# Mutating a minibinder against 2-isopropylmalate synthase

The target is 2-isopropylmalate synthase, the enzyme that catalyzes the first committed step of leucine biosynthesis. This sequence comes from a bacterium of the Terrabacteria group and may cover just one domain. The binding site is a patch of strands and neighboring loops, where aromatic side chains lie among charged residues and exposed backbone.

Target sequence: MQELNQAVLIDTTLRDGEQAAGIVFTAMEKLAIATALDKAGVTWIEAGTPVMGQEEAEALRFILDARLKAVVFAWNRAYREDIEASIACGFEFLHISVPVSDLHIHRKLKKSRDWVIAQLRTAILLAQSHGCYVSVGAEDASRASSEQFLELAELSASLGVLRIRYADTVGLLDPFSSAEIMADLTVRCPLPIEFHGHNDFGLATANTLAALQNGAVFASVTAAGIGERSGNAALEEVAVALDEIYKVPSRIDLTAVKNIGCQVAALSRRRVFNT

Starting binder, 63 residues: MSPQPEDGQALLRAYFKGLGEEEIERILREALEEYAEEKGKDVEDLNLMQIIRVLNKIRERYR

The predicted pose of the binder on its target:
Amino acid sequence: MQELNQAVLIDTTLRDGEQAAGIVFTAMEKLAIATALDKAGVTWIEAGTPVMGQEEAEALRFILDARLKAVVFAWNRAYREDIEASIACGFEFLHISVPVSDLHIHRKLKKSRDWVIAQLRTAILLAQSHGCYVSVGAEDASRASSEQFLELAELSASLGVLRIRYADTVGLLDPFSSAEIMADLTVRCPLPIEFHGHNDFGLATANTLAALQNGAVFASVTAAGIGERSGNAALEEVAVALDEIYKVPSRIDLTAVKNIGCQVAALSRRRVFNT
Amino acid sequence: MSPQPEDGQALLRAYFKGLGEEEIERILREALEEYAEEKGKDVEDLNLMQIIRVLNKIRERYR
Repeated sequence: MQELNQAVLIDTTLRDGEQAAGIVFTAMEKLAIATALDKAGVTWIEAGTPVMGQEEAEALRFILDARLKAVVFAWNRAYREDIEASIACGFEFLHISVPVSDLHIHRKLKKSRDWVIAQLRTAILLAQSHGCYVSVGAEDASRASSEQFLELAELSASLGVLRIRYADTVGLLDPFSSAEIMADLTVRCPLPIEFHGHNDFGLATANTLAALQNGAVFASVTAAGIGERSGNAALEEVAVALDEIYKVPSRIDLTAVKNIGCQVAALSRRRVFNT
Repeated sequence: MSPQPEDGQALLRAYFKGLGEEEIERILREALEEYAEEKGKDVEDLNLMQIIRVLNKIRERYR
């Protein structure tokens, strides 16, 4: 087991977390959450999806106008409309997500893998032509082969993408398989990997810690673990575990992220069940 | 207050897995100092997006 020296948290509360049933944040609540995350030392904030509509785009502009120290970035599908909306909103860092599993590509999207690769290439080049930096997300990666994930990573690296997200979109992994997958992929992948877990079996935090211990550089989290279905890895749980169990140096204010978790849980109308 | 170099070091470490920690720190420090001087700023005033720009230059240079 390699010694864990550093881990970087990417907060997705305002994008992935807001997909939880019954959660609607106002523009001012989104700004307050982003500002609190930034002050707490979170360096990456996935703020939302500008193409969703005018109300979303306006809320995102409030966050960008705050000139936070963190990188505030937009989530996009690999479509021109998504990229153009993010650029028009003022984003300088774009996350571009595509499916990687045959199930998702063929059954849900009803396209070929070659079509997905071409869309991703076009979207990356479009974003970069406007001066944006890019990260790529591999949706449903836990149901894809390592070779399918690595094909996407190699293309992305060749185009100057900064990092790639490995998403356990349906929440199928456990910490042992997460460790094994990340140990293999991080040796072979030309890009730093962000592990993105879901909590369908209550394992998102454990899987995330296992991934970070086995070569993942980044981890997706949400305040209080909010998100679709059973949610995501909780920001405050991962941050506390990294500090108290693994002794990883961090500038994250643990008291602040615990408070943010409590506040977000209250806004989502969920009871807080963490320690 | 220095910039957020921890994220920059993590990215460089992943890009250049064969380099030692001292070499990674030196490369990043030198590139950040050069960039800051060019912009008329102190290194500690650089934000994370500016650090990302420097990392991209390093990656292009050292391939």

The binder met this site mainly through helices 1 and 3. Helix 1 ran past the target's V8, P192 and F218, while helix 3 lay across its W44, F93 and Y133. Each design was made from the best one so far, called the parent.

All structures, and all judgments of whether binding rose, fell or held, were computed rather than measured.

## R53N and N56D

In helix 3, the binder's R53 formed a salt bridge with the target's E92, and both R53 and N56 rested against the target's Y133. Carrying R53N and N56D, the binder was predicted to bind about as well as the parent, which stayed in place.

N53 traded the salt bridge for a hydrogen bond to Y133, and D56 still leaned on that ring. The salt bridge therefore looked dispensable.

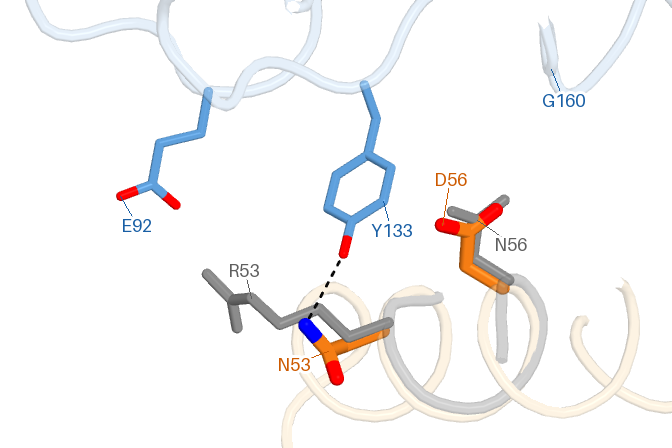
Binder mutations R53N and N56D near the target's E92, Y133 and G160, with old side chains in gray, new ones in orange and target residues in blue. Here and below, any dashes link polar atoms that lie close in one sampled model; the text goes by what most predictions agree on, which may be fewer bonds.

## Q4Y and A14R

The binder's Q4, in the opening loop, only grazed the target's K69, while A14 in helix 1 sat against the target's P192. The prediction for Q4Y with A14R was a far worse binder, and the pair was dropped.

The variant had no reliable bound pose. A long, charged arginine may have been hard to fit beside the proline, but the tyrosine could also have been responsible.

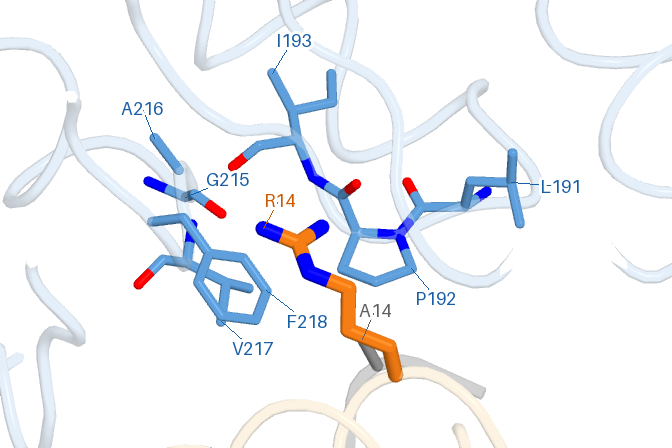
Binder mutation A14R, overlaid on the parent's pose, near the target's P192, V217 and F218.

## K17Y and R59N

Both of these binder residues hydrogen-bonded to target backbone: K17, in the loop after helix 1, at T186 and C189, and R59, in helix 3, at G160 and V161. Benchmarked against the parent, the K17Y and R59N variant ranked far lower for predicted binding and was discarded.

No dependable pose emerged. Lysine and arginine can reach distant carbonyl oxygens with positively charged tips, an ability that both replacements lack. Either loss, or both, may have mattered.

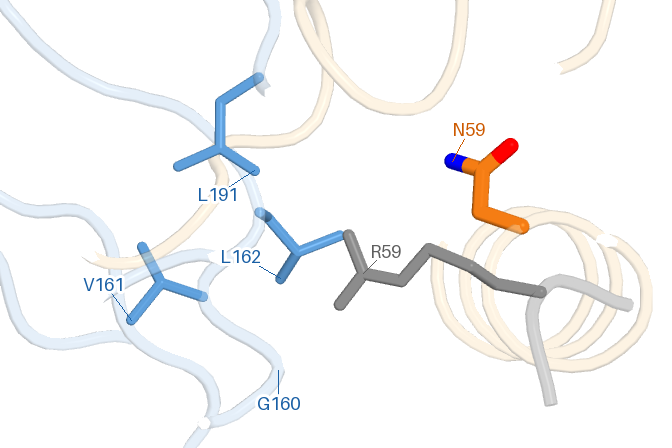
Binder mutation R59N, overlaid on the parent's pose, near the target's G160, V161, L162 and L191.

## A10L and A14Q

In helix 1, the binder's A10 brushed the target's Q6, V8 and V217, and A14 lay against P192. Together, A10L and A14Q brought no real change in computed binding, so the parent remained.

L10 settled against the target's Q6 and V217, and Q14 against P192 and V217. The binder's Y15 picked up packing with the target's L162, while K17 lost its bond to C189. There was evidently room for larger side chains here, with no apparent reward for filling it.

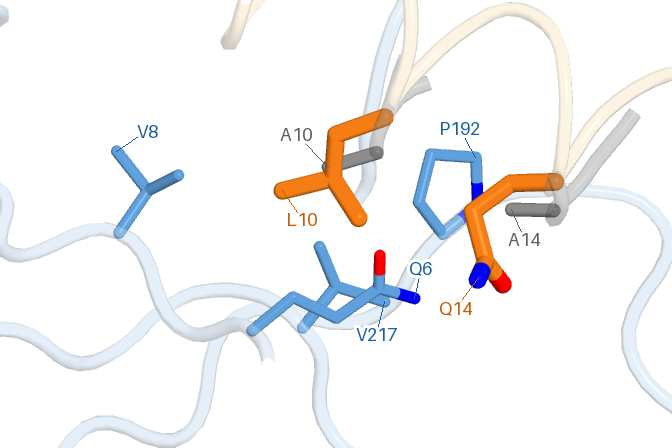
Binder mutations A10L and A14Q near the target's Q6, V8, P192 and V217.

## A14Q and Y15E

The binder's A14 and Y15 both touched the target's P192, and Y15 also hydrogen-bonded to the backbone of L162. The form with A14Q and Y15E was predicted to grip the target far less tightly and was set aside.

It could not be placed on the target with confidence. Since A14Q had been tolerated alongside A10L, Y15E was the likelier culprit, putting a negative charge where an aromatic ring had covered a nonpolar patch.

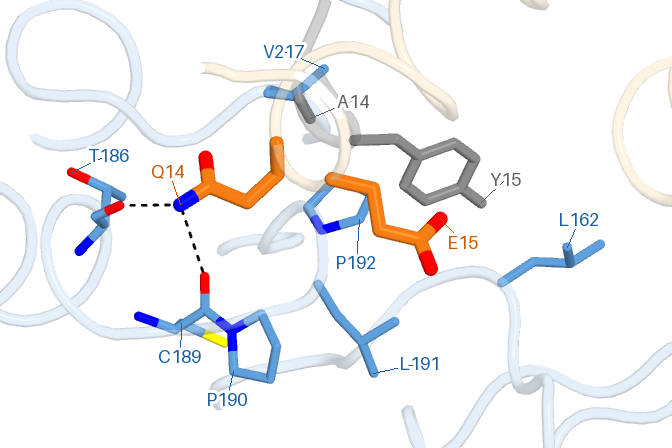
Binder mutations A14Q and Y15E near the target's L162, L191, P192 and V217.

## Y15W

This design changed only the binder's Y15, the ring that lay on the target's P192 and bonded to the L162 backbone. With Y15W, the binder improved in predicted binding and became the new parent.

W15 preserved both interactions and also packed against L162. Tryptophan can donate a hydrogen bond, as tyrosine does, and its broader ring probably covered the patch better.

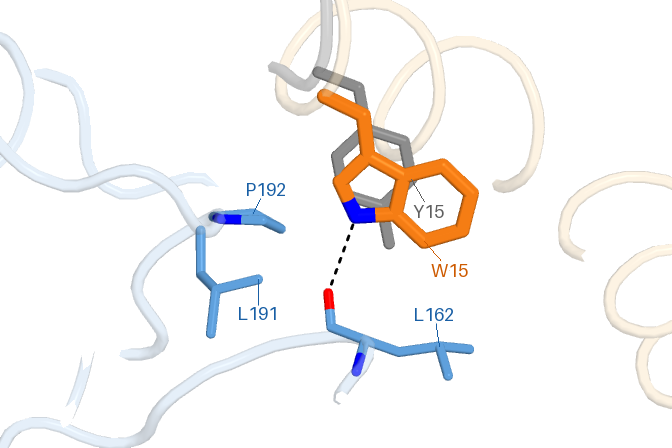
Binder mutation Y15W near the target's L162, L191 and P192.

## L48G and R53K

At the start of helix 3, the binder's L48 nestled against the target's T43, W44 and V71. Further along, R53 paired with E92 and leaned on Y133. L48G with R53K was computed to be a far better binder and took over as parent.

G48 formed a backbone-to-backbone hydrogen bond with the target's K69, while the binder's M49 lost touch with V71. K53 reproduced the arginine's contacts. Removing the leucine may have let the two backbones approach, although the mutations were not tested separately.

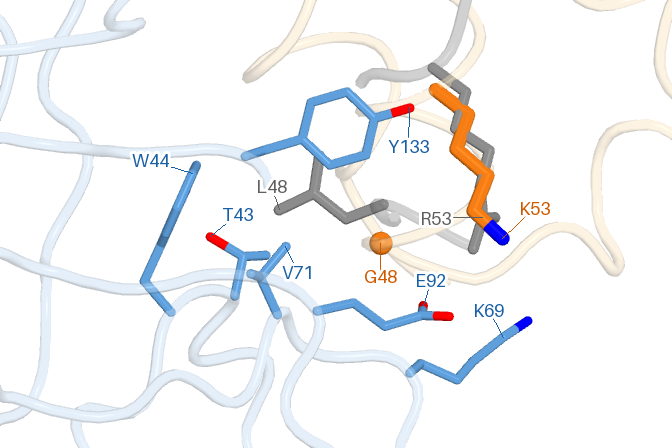
Binder mutations L48G and R53K near the target's T43, W44, K69, V71, E92 and Y133.

## D7E and G48L

The binder's D7, in helix 1, touched the target's V8 and hydrogen-bonded to T43 and W44, while G48 held the backbone bond to K69. Compared with the parent, the D7E and G48L variant ranked far lower for modelled binding and was not kept.

Leucine recovered its old packing, and the binder's M49 returned to V71 while leaving E92. The K69 backbone bond vanished, as did the contact between the binder's N47 and K69. This supported a role for glycine, but the longer E7 also lost the bond to W44 and may have shared the blame.

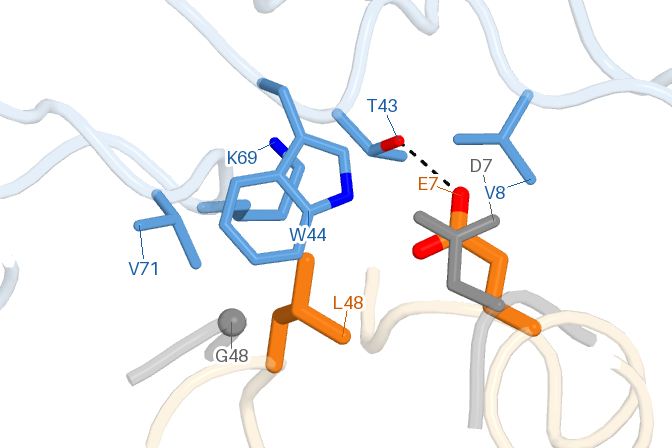
Binder mutations D7E and G48L near the target's V8, T43, W44, K69 and V71.

## Q4K and M49K

The binder's Q4 now skimmed the target's T43, and M49 in helix 3 lay across E92, F93 and Y133. Introducing Q4K and M49K caused a large predicted regression, so the parent stood.

K49 gained a salt bridge with E92 but left Y133, and K4 lay against the target's R251. Placing a charge beside the aromatic patch could have been costly, as could bringing two positive residues together. The new salt bridge apparently did not compensate.

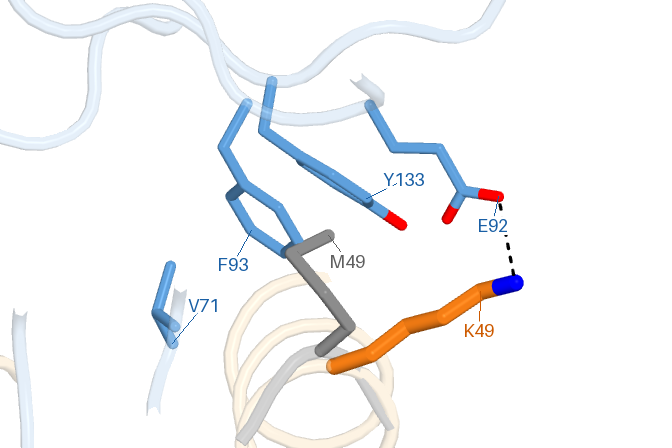
Binder mutation M49K near the target's V71, E92, F93 and Y133.

## R13S

The binder's R13 reached from helix 1 to hydrogen-bond with the target's Q6. The R13S form was expected to grip about as tightly as the parent and was not adopted.

Serine made no lasting contact, and the salt bridge between the binder's E6 and the target's R251 also disappeared. Both interactions seemed to contribute little, perhaps because water can satisfy such polar groups equally well.

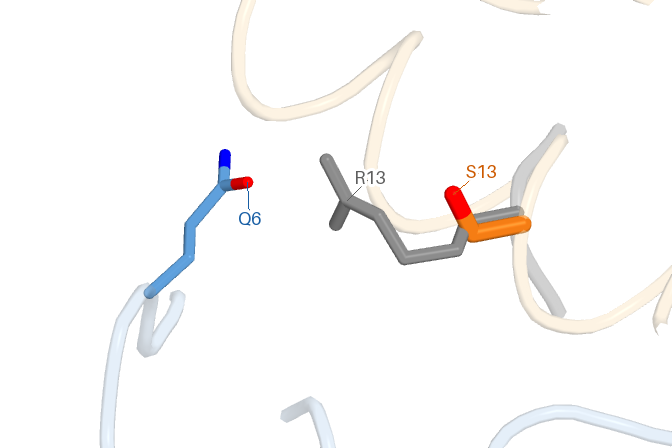
Binder mutation R13S near the target's Q6.

## N47H and K53Y

The binder's N47, in the loop before helix 3, rested on the target's K69, while K53 contacted E92 and Y133. Carrying N47H and K53Y, the binder was essentially unchanged in predicted binding, and the parent was retained.

H47 hydrogen-bonded to the target backbone at R67 and L68, and Y53 hardly reached Y133. Once again, the E92 salt bridge seemed optional, though the histidine's new bonds might have offset its loss.

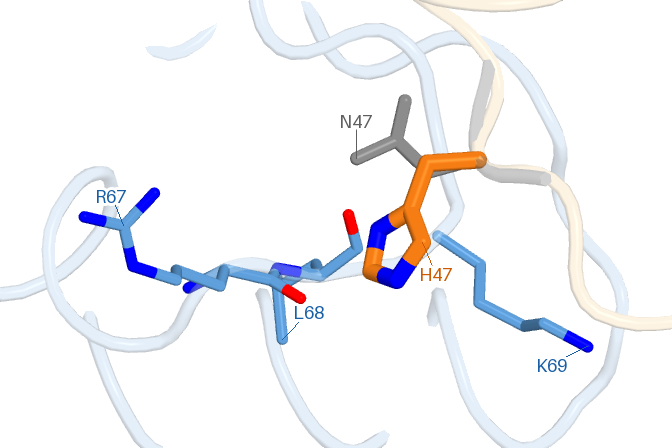
Binder mutation N47H near the target's R67, L68 and K69.

## W15F and N47Q

The binder's W15 both packed against the target's L162 and bonded to its backbone, and N47 lay on K69. W15F with N47Q came out as a worse binder in the prediction and went no further.

F15 touched L162 and P192, but phenylalanine has no side-chain hydrogen-bond donor. Q47 reached the same backbone as the tolerated H47, and the binder's E6 gained contact with the target's R251. The missing bond to L162 was thus the more plausible cause.

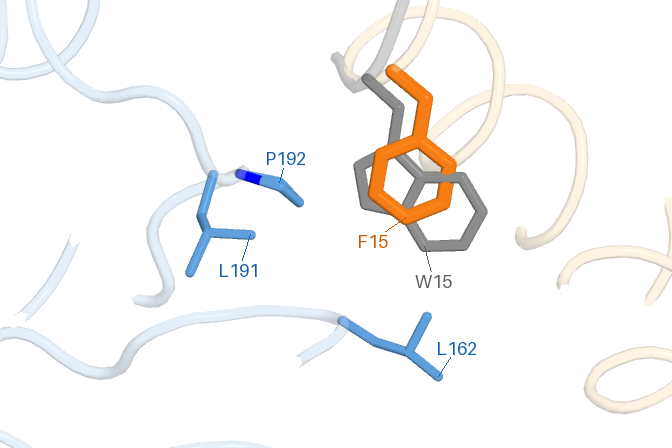
Binder mutation W15F near the target's L162, L191 and P192.

## Q4P and L11V

The binder's Q4 had only a glancing contact with the target's T43, while L11 in helix 1 sat against P192 and F218. Set against the parent, the Q4P and L11V variant ranked higher for predicted binding and replaced it.

V11 kept both partners, and P4 made no persistent contact. The binder's A10 settled onto the target's Q6, while the links from its E6 to R251 and its K17 to T186 were lost. These contacts did not clearly explain the gain. Proline may have stiffened the loop, or valine may have fitted more snugly.

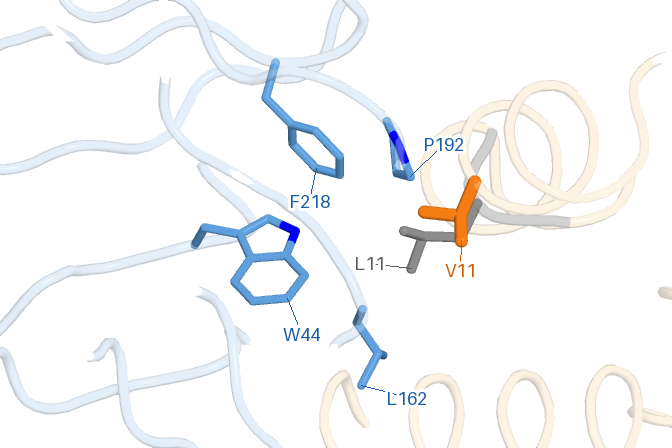
Binder mutation L11V near the target's W44, L162, P192 and F218.

## A10Q and L28Y

The binder's A10 lay against the target's Q6, whereas L28 in helix 2 had no regular contact with the target. A10Q with L28Y left computed binding about where it was, and neither was carried forward.

Q10 added a hydrogen bond to the Q6 backbone and packing with V217, while Y28 stayed off the interface. As with leucine earlier, extra contact at position 10 seemed to buy little.

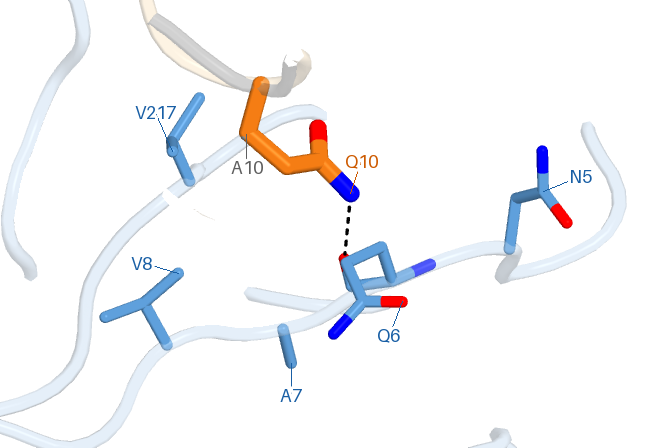
Binder mutation A10Q near the target's Q6, V8 and V217.

## I52A

The binder's I52 projected from helix 3 into the target's W44, F93, Y133 and L162. The I52A form was predicted to hold the target less tightly and was rejected.

Alanine only grazed Y133 and L162, although the binder's M49 gained contact with F93. As a single mutation, this was good evidence that the hydrophobic cluster needed a substantial side chain to fill it.

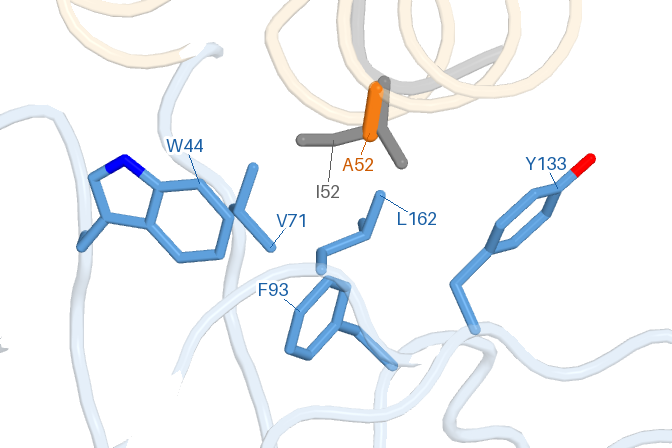
Binder mutation I52A near the target's W44, V71, F93, Y133 and L162.

## P3K

The binder's P3, in the opening loop, made only slight contact with the target's R251. With P3K, predicted binding was about the same, and the parent was kept.

The lysine found no stable partner, suggesting that this position had little role in the interface.

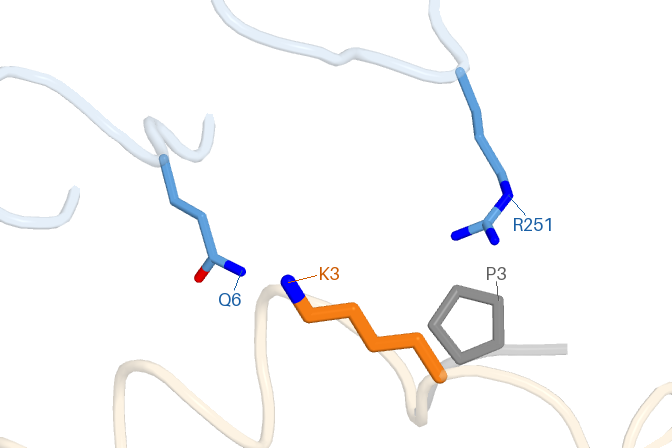
Binder mutation P3K near the target's Q6 and R251.

## The final design and what the target wants

The best design carried Q4P, L11V, Y15W, L48G and R53K. It was predicted to bind far better than the starting binder, with a confidently modelled interface.

Final binder: MSPPPEDGQAVLRAWFKGLGEEEIERILREALEEYAEEKGKDVEDLNGMQIIKVLNKIRERYR

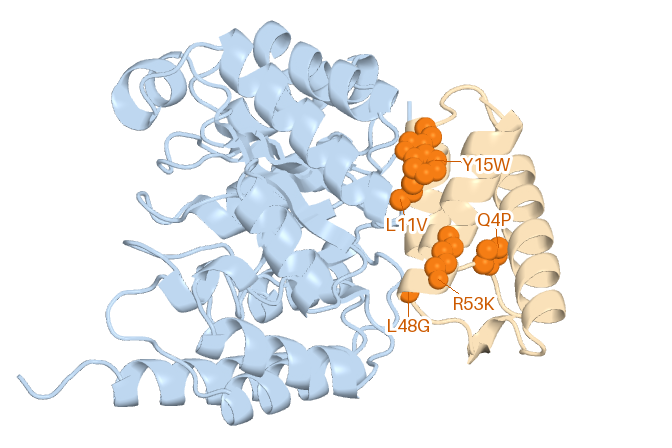
The final complex, with the target in pale blue, the binder in pale orange and side chains that differ from the start as orange spheres.

The predictions favor hydrophobic packing combined with hydrogen bonds to the target's backbone. The clearest preferences are at binder position 15, for a tryptophan that covers L162 and bonds to its backbone, and at 52, for a bulky hydrophobe such as isoleucine among the target's W44, F93 and Y133.

Evidence from paired mutations favors glycine at binder position 48, close to the target's K69 backbone, and valine at 11 with proline at 4. It also argues for keeping the binder's short, acidic D7 by the target's T43 and W44, its nonpolar M49 by Y133, and its long, basic K17 and R59 within reach of target backbone. Binder positions 3, 10, 13 and 53 appear permissive.

The changes to avoid are a charge or a ring without a donor at binder position 15, a small residue at 52 and, less certainly, leucine at 48, lysine at 49 or arginine at 14. In these models, neither salt bridges nor extra contacts were a dependable route to tighter binding.